A binder for this MerR family transcriptional regulator from Acidobacteriota faces a mixed chemical surface. The site is largely helical, and its aromatic and aliphatic side chains, which tend to shed water, lie beside charged ones that are costly to bury without a partner.

Target sequence: MPLTVTNLARACGLSRSTVLYYESMGLLKAARRGTGNYRVYGERDLQRLRQVCLYRGAGLKLGDIRSILDRPLSDAAGVLERRLVELSGEIERLRDHQRAIARLLKKTDQLRRLPMVTKEKWVEIMKAAGFSAEDMHRWHAEFEKSAPQEHQEFLEFLHIPAEEVRSIRERSR

Starting nanobody (VHH): QLQLVESGGGLVQAGGSMRLSCAASRNVYSFIVGWHRQAPGKQRELVAKIFFNYIGYADSVKGRFTISRDNTKNTVYLQMNSLKVEDTAVYYCAAVSYREAEYYWGQGTQVTVSS

Backbone model:
């Protein structure tokens, strides 16, 4: 069934100008023209636009989306994997910023008012629970032995810098 | 959320034995689970802990108390042997999720050791 730009935009929750922009960027094929010079799209165009919206919602760049839509699925996996790695790096940068702010607040004695868990807060919890320094070492060793990926994630949760995380984990092996 | 329910407390003569149970609402294999006790007028103290295969005890109970875990029943046990009057306390089960850095506590069970 033929679709106008307005119908296509409405079906995907987009403005008409956004749909036209995507066409100009090659994400949609150039529309055919009907009588009266109106753009005409088909069901394939609607499905393609819905896929564009899906990948935009996942944070992919338009150029990467175009690559995925024009290539076999195996090529799409590579693009998605690369984007996942990029997102992981952004998360780590933001965690570095959080750690820096936490250190500054510790100097001003403001940290104890925050709900954020830090390495120091965790050590306080463990000591209050009766853990000695040797107990904490043995706990890390057992954690690394039993669930190494969870141990990595926990140390990152505490905002410990990556090089210190590596050192803790090496000593836990 | 995690719910912990202690059971097995009661009255026992000095030298006797008792087993406490801590039933968890879900699997606690990856939690740090501990037994704490609070005697009248004293601060709560950790007496035993378990995390994966790591087990630790307070000096005052070493050789007399044994902590164990049954993952099929989501239950942690405290076997208490050679009980002394000074072991009289309310015993609490606690679990710590390292992902949330939160303690979860049970309601406690009374253990009374008479001479």
């Amino acid at each position: 069934m033929p679709l106008t730009v307005t119908n296509l935009a409405r079906a995907c929750g987009l403005s008409r100008s956004t749909v036209l922009y995507y066409e100009s960027m090659g994400l949609l094929k150039a529309a055919r023209r009907g009588t009266g010079n109106y753009r005409v799209y088909g069901e394939r165009d609607l499905q393609r636009l819905r896929q564009v919206c899906l990948y935009r919602g996942a944070g992919l760049k338009l150029g990467d989306i175009r690559s995925i839509l024009d290539r076999p699925l195996s090529d799409a996996a590579g693009v998605l994997e690369r984007r996942l790695v990029e997102l992981s790096g952004e998360i780590e940068r933001l965690r570095d910023h959080q750690r820096a702010i936490a250190r500054l607040l510790k100097k001003t004695d403001q940290l104890r008012r925050l709900p954020m868990v830090t390495k120091e807060k965790w050590v306080e919890i463990m000591k209050a629970a009766g853990f000695s320094a040797e107990d904490m070492h043995r706990w890390h060793a057992e954690f690394e032995k039993s669930a190494p990926q969870e141990h990595q994630e926990f140390l990152e949760f505490l905002h410990i810098p990556a090089e210190e995380v590596r050192s803790i984990r090496e000593r836990s092996r | 959320q995690l719910q912990l329910v202690e059971s097995g407390g009661g009255l026992v003569q000095a030298g006797g034995s008792m087993r406490l149970s801590c039933a968890a609402s879900r699997n606690v294999y990856s939690f740090i689970v501990g037994w704490h006790r609070q005697a009248p007028g004293k601060q709560r103290e950790l007496v035993a802990k378990i995390f994966f295969n790591y087990i630790g005890y307070a000096d005052s109970v070493k050789g007399r108390f044994t902590i164990s875990r049954d993952n099929t029943k989501n239950t942690v046990y405290l076997q208490m042997n050679s009980l002394k009057v000074e072991d009289t306390a309310v015993y609490y089960c606690a679990a710590v999720s390292y992902r949330e850095a939160e303690y979860y506590w049970g309601q406690g069970t009374q253990v009374t050791v008479s001479s």

Residues are numbered sequentially along each chain, not by an antibody scheme. All structures and binding effects here are computed estimates that await experimental testing.

At the start, the binder's CDR1 touches target Trp122, Met126, Phe131 and Trp139. CDR2 lies along the target helix bearing Asp135 to Ser146, and CDR3 gathers around target Trp122. Each design is compared with its parent, the best variant so far, and all mutations are in the binder.

Phe51Arg + Ala101Leu is strongly disfavored by the calculation. In the parent, Phe51 of CDR2 rests against target Trp139 and Phe143, and Ala101 of CDR3 against target Val117 and Trp122. The variant has no reliable modelled placement. A charge among aromatic rings or extra bulk at 101 could each be responsible.

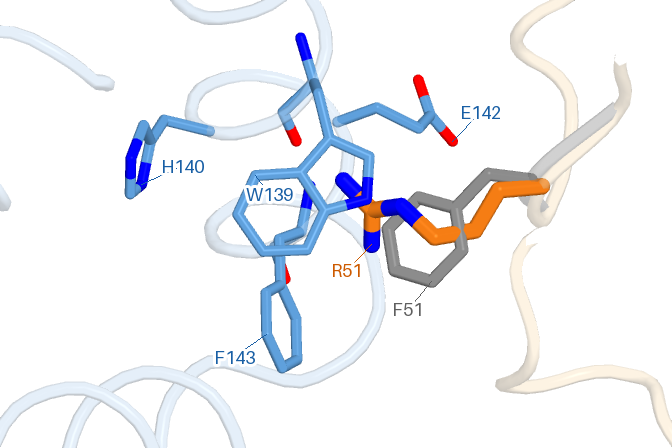
Phe51Arg is overlaid on the parent's pose near target Trp139 and Phe143, with the old side chain gray, the new one orange and target residues blue. Here and below, any dashes link polar atoms that lie close in one sampled model; the text counts only contacts that most of the models share.

Ile55Tyr + Tyr98Phe leaves predicted binding about the same. Neither residue at 55 engages the target steadily. In CDR3, Phe98 keeps the tyrosine's contacts with target Trp122, Phe143 and Phe154 and adds Trp139, suggesting that the hydroxyl is dispensable. Elsewhere, hydrogen bonds are lost, including that from binder Tyr54 to target Asp135. The parent is retained.

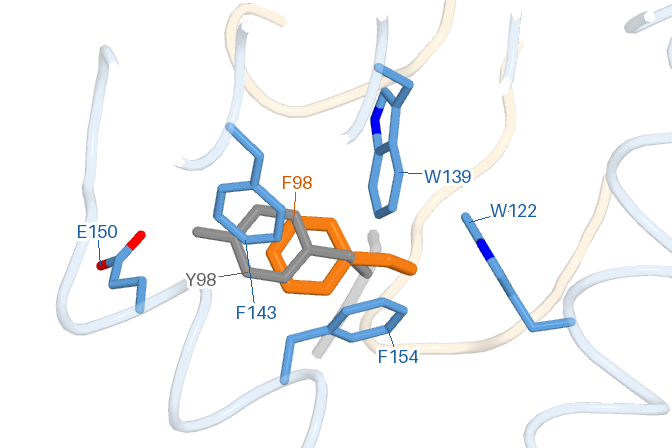
Tyr98Phe is shown among target Trp122, Trp139, Phe143 and Phe154.

Tyr54Ile is expected to hurt binding severely. This CDR2 tyrosine lies against target Arg138 and Glu142 and hydrogen-bonds to Asp135, whereas the isoleucine variant cannot be placed with confidence. Since the previous design loses that hydrogen bond at no net cost, the flat ring is probably the greater loss.

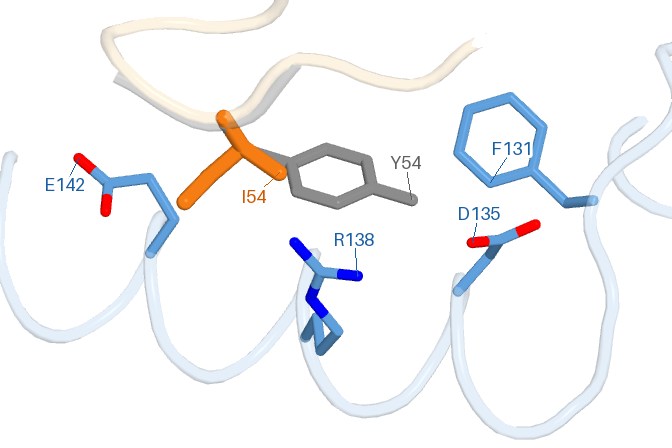
Tyr54Ile is overlaid on the parent's pose beside target Asp135, Arg138 and Glu142.

Arg99Ser is predicted to improve binding and is carried forward. The CDR3 arginine forms salt bridges with target Glu150 and Glu153, while serine makes no lasting contact. The binder shifts: its framework His36 hydrogen-bonds to the backbone of target Ala129, and its Phe51 trades target Phe143 for Arg138 and Glu142. The salt bridges may have held a less favorable overall fit.

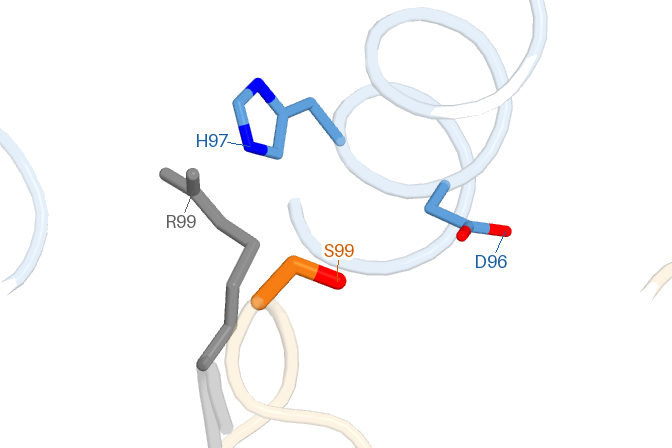
Arg99Ser is shown with the old binder overlaid on the new pose, near target Asp96 and His97.

Tyr103Pro is far inferior by the score. The parent's CDR3 tyrosine covers target Ile125, Ala128 and Ala129, and with proline no dependable complex emerges. Proline probably removes this cover and, lacking a backbone NH, may also distort the end of the loop.

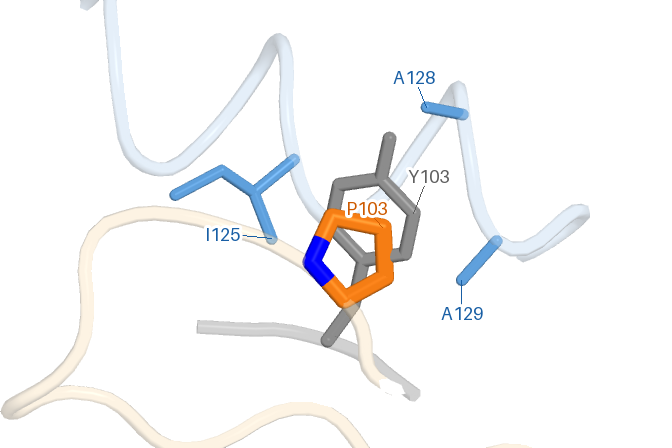
Tyr103Pro is shown beside target Ile125, Ala128 and Ala129.

The calculation strongly disfavors Tyr54Lys. The ring that lies against target Arg138 and Glu142 is gone, and the binding mode becomes uncertain. Lysine could in principle pair with the glutamate, but a flexible cation beside an arginine seems a poor substitute for an aromatic face.

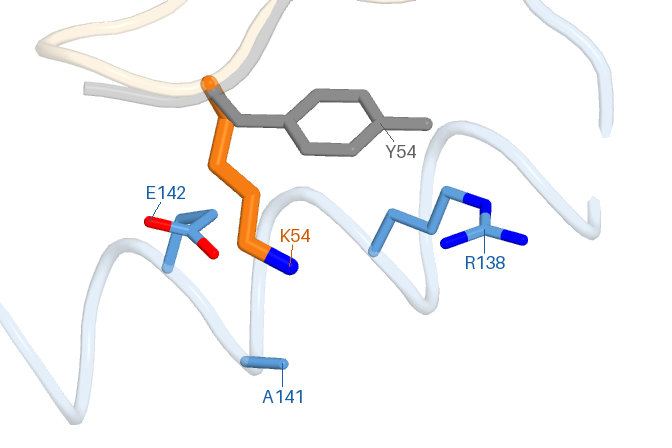
Tyr54Lys is overlaid on the parent's pose near target Arg138, Ala141 and Glu142.

Ile32Pro + Tyr103Leu is expected to help greatly, and both mutations join Ser99 in the parent. In CDR1, Pro32 keeps the isoleucine's contacts with target Met126, Phe131 and Trp139 but leaves Trp122. Leu103 still covers target Ala128 and Ala129, though not Ile125. Binder Ser30 gains a backbone hydrogen bond to target Trp139, so proline may be setting CDR1 in a useful shape, but neither mutation can be credited alone.

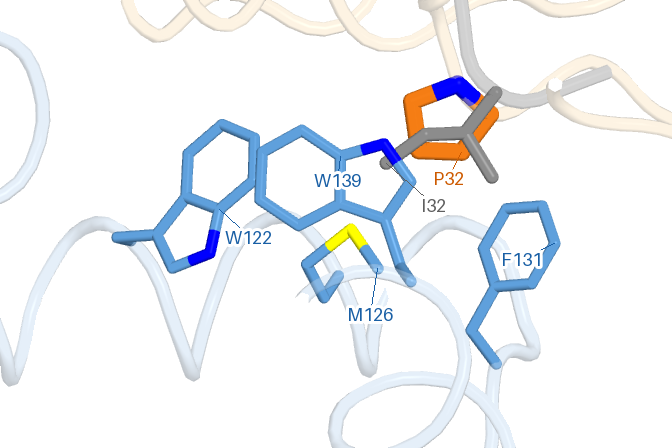
Ile32Pro is shown with target Trp122, Met126, Phe131 and Trp139.

Phe51Tyr + Asn53Asp is essentially neutral in the calculation and is not kept. Tyr51 preserves packing against target Phe131, Arg138 and Trp139 and adds hydrogen bonds to Asp135 and Arg138. Binder Asn53 only grazes target Glu142, and Asp53 has no steady partner. The new hydrogen bonds may merely repay the cost of taking polar groups out of water.

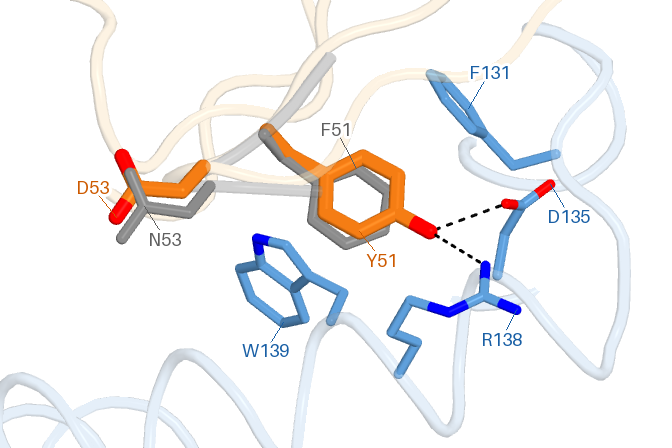
Phe51Tyr + Asn53Asp is shown with target Phe131, Asp135, Arg138 and Trp139.

Ser30Gly is superior by the score and enters the parent. The hydrogen bond to target Trp139 persists, as it uses the backbone. Binder Phe51 and Tyr54 regain contact with target Glu142, and binder Glu102 forms a salt bridge with target Lys121. Glycine's wider range of backbone angles may let the interface settle more closely.

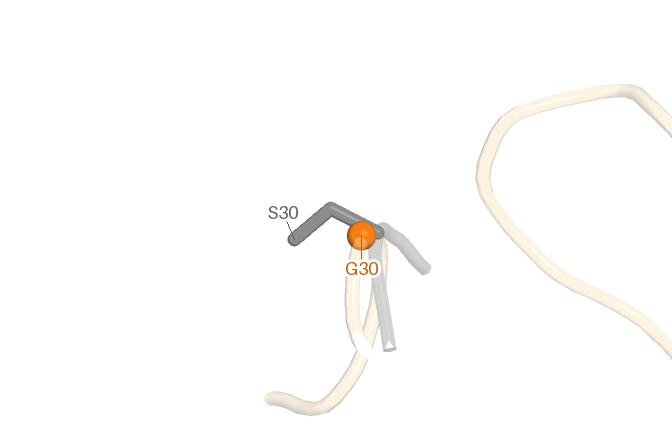
Ser30Gly is shown with no target residue near enough to be drawn.

Phe52Val + Ala101Gln is predicted to impair binding sharply. Phe52 of CDR2 spans target Trp139, Glu142, Phe143 and Ser146, whereas valine reaches only Glu142. Gln101 adds target Trp122 to the alanine's Val117 contact, but the neighboring Glu102 loses its salt bridge. Lost aromatic packing is a plausible cause, although the glutamine may contribute.

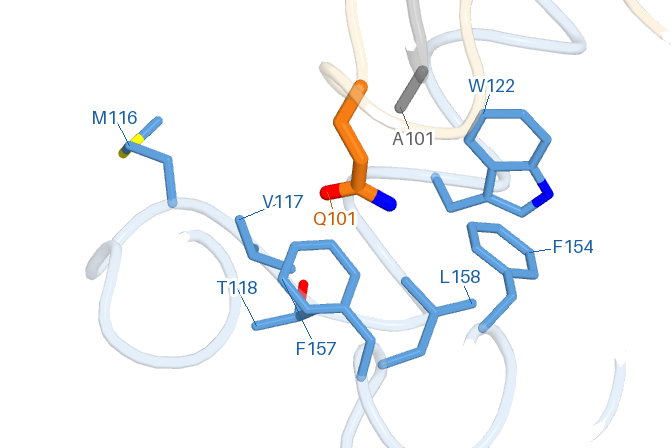
Ala101Gln is shown near target Val117, Trp122, Phe154 and Phe157.

With Gly34Phe, the design is far inferior by the score. Glycine at this CDR1 position scarcely meets target Phe131, while the new ring contacts both Phe131 and Ala129. Binder Leu46 and Lys49, however, lose their contacts with Phe131, suggesting that the added bulk displaces existing packing.

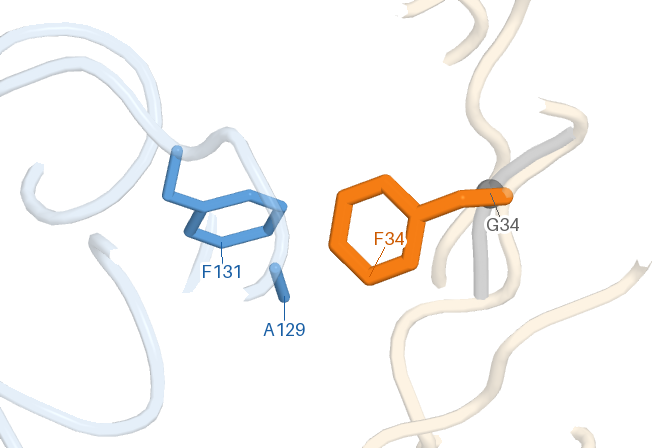
Gly34Phe is shown beside target Ala129 and Phe131.

Ala101Glu is expected to hurt. Alanine touches only target Val117, and glutamate extends to Lys121 and Trp122 without forming a salt bridge to the lysine. A carboxylate against this largely nonpolar patch probably costs more than the extra contact returns.

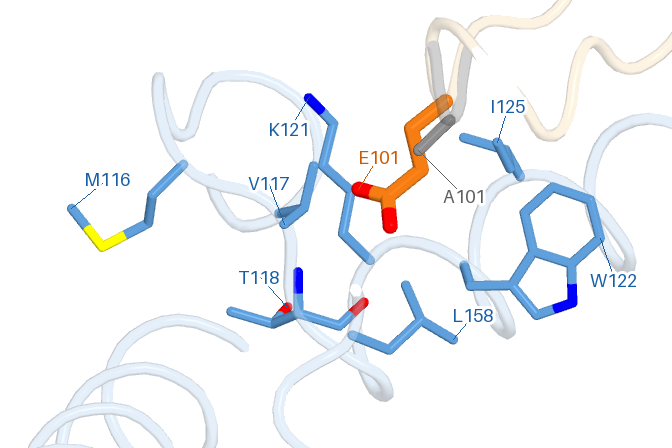
Ala101Glu is shown among target Val117, Lys121, Trp122 and Ile125.

The calculation disfavors Gly34Asn. Asparagine hydrogen-bonds to the backbone of target Ala129 and presses on Phe131, which glycine only brushes. Yet binder Leu46 again loses Phe131, and binder Glu102 its salt bridge. The penalty is milder than with phenylalanine, consistent with a position that has little room.

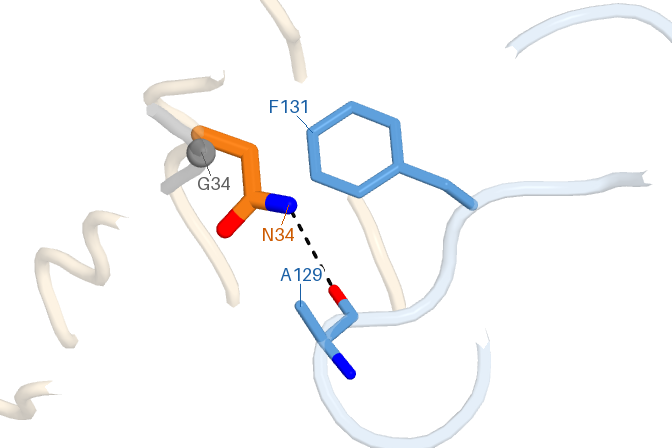
Gly34Asn is shown next to target Ala129 and Phe131.

Phe51Val + Phe52Leu is predicted to impair binding greatly. Val51 keeps target Phe131 and Trp139 but gives up Arg138 and Glu142, while Leu52 retains only Glu142. Both replacements are hydrophobic, so this pair of positions apparently needs the reach and shape of rings as well.

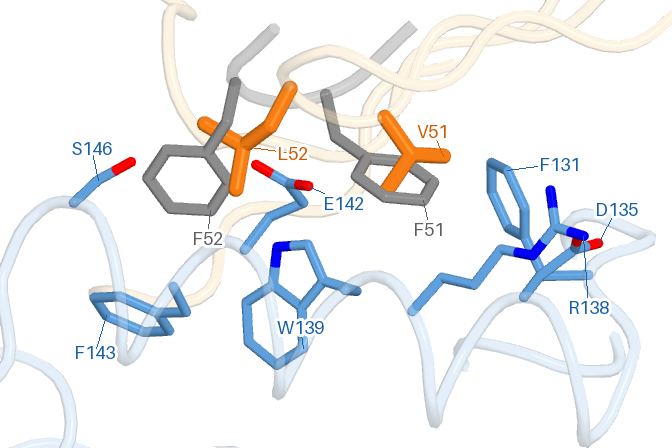
Phe51Val + Phe52Leu is shown with target Phe131, Arg138, Trp139, Glu142 and Phe143.

Val96Tyr + Ala101Gln is heavily disfavored by the calculation. Val96 of CDR3 fits against target Trp122, Ile125 and Met126, and the larger tyrosine loses Ile125. Residue 101 moves from target Val117 to Phe154 and Phe157. Crowding may rearrange the loop, but the effects of the two mutations cannot be separated.

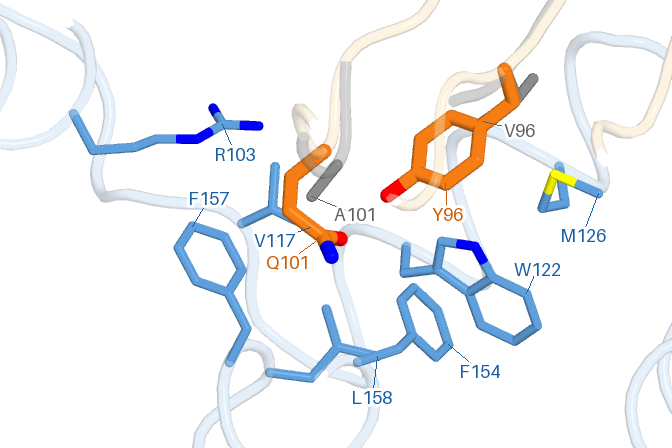
Val96Tyr + Ala101Gln is shown with the old binder overlaid on the new pose, near target Val117, Trp122, Met126, Phe154 and Phe157.

Tyr54Arg + Tyr98Phe is expected to hurt badly. Phe98 keeps the tyrosine's aromatic partners. Arg54 still lies against target Arg138 and Glu142, but now brings a positive charge close to that of Arg138. Because Tyr98Phe appears in an earlier neutral design, ring loss and repulsion at 54 are the likelier explanation.

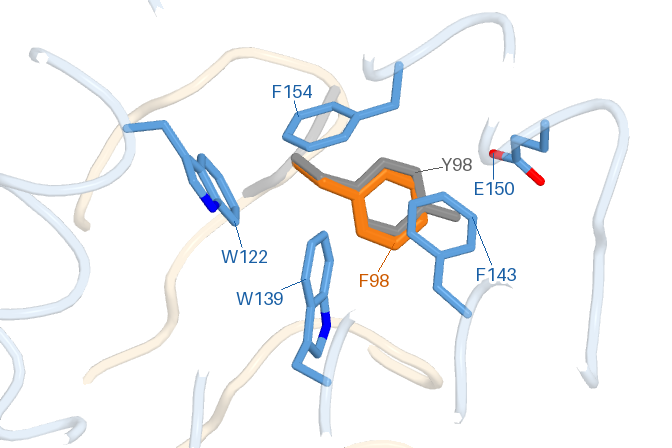
Tyr98Phe is shown with target Trp122, Trp139, Phe143 and Phe154.

Asn53Ser makes no appreciable difference to predicted binding, and the parent stands. Both side chains only skim target Glu142, which suggests a peripheral position.

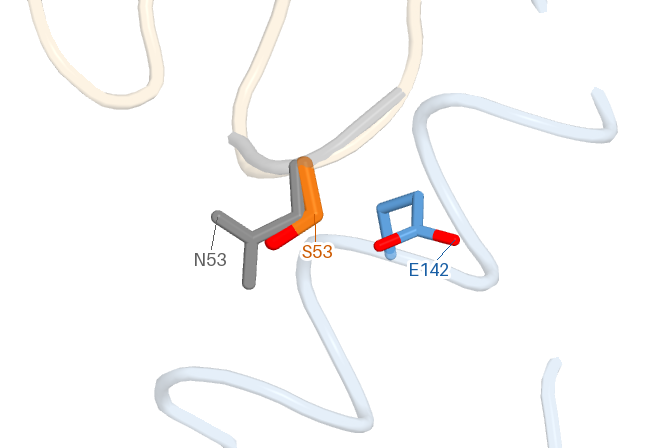
Asn53Ser is shown near target Glu142.

The best design carries Ser30Gly + Ile32Pro + Arg99Ser + Tyr103Leu. It is far superior to the start by the score, and its interface is modelled with confidence.

Its sequence: QLQLVESGGGLVQAGGSMRLSCAASRNVYGFPVGWHRQAPGKQRELVAKIFFNYIGYADSVKGRFTISRDNTKNTVYLQMNSLKVEDTAVYYCAAVSYSEAELYWGQGTQVTVSS

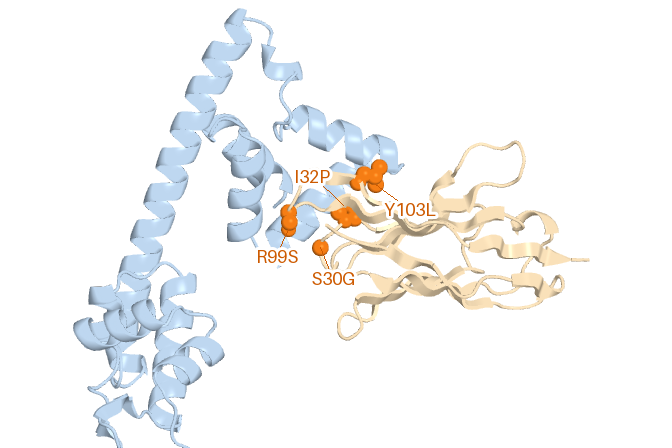
The whole final complex is shown with the target pale blue, the binder pale orange and the side chains that differ from the start as orange spheres.

Against this target, the predictions favor aromatic rings at binder positions 51, 52 and 54, along the helix bearing target Arg138, Trp139 and Glu142, and at 98, among target Trp122, Trp139, Phe143 and Phe154. Around these they favor nonpolar, aliphatic binder residues: Pro32, Val96, Ala101 and Leu103. Glycine is preferred at 30 and 34, and serine over arginine at 99. Binder Lys49 and Glu102 pair with target Asp135 and Lys121, respectively, and framework His36 and Leu46 meet target Ala129 to Phe131, although no mutation tests these binder residues.

The predictions argue against replacing the CDR2 rings with aliphatic or positively charged side chains, adding bulk at 34 and possibly 96, and placing glutamate at 101 or proline at 103. They give no consistent reward for an added hydrogen bond or contact, particularly when it comes at the expense of existing packing.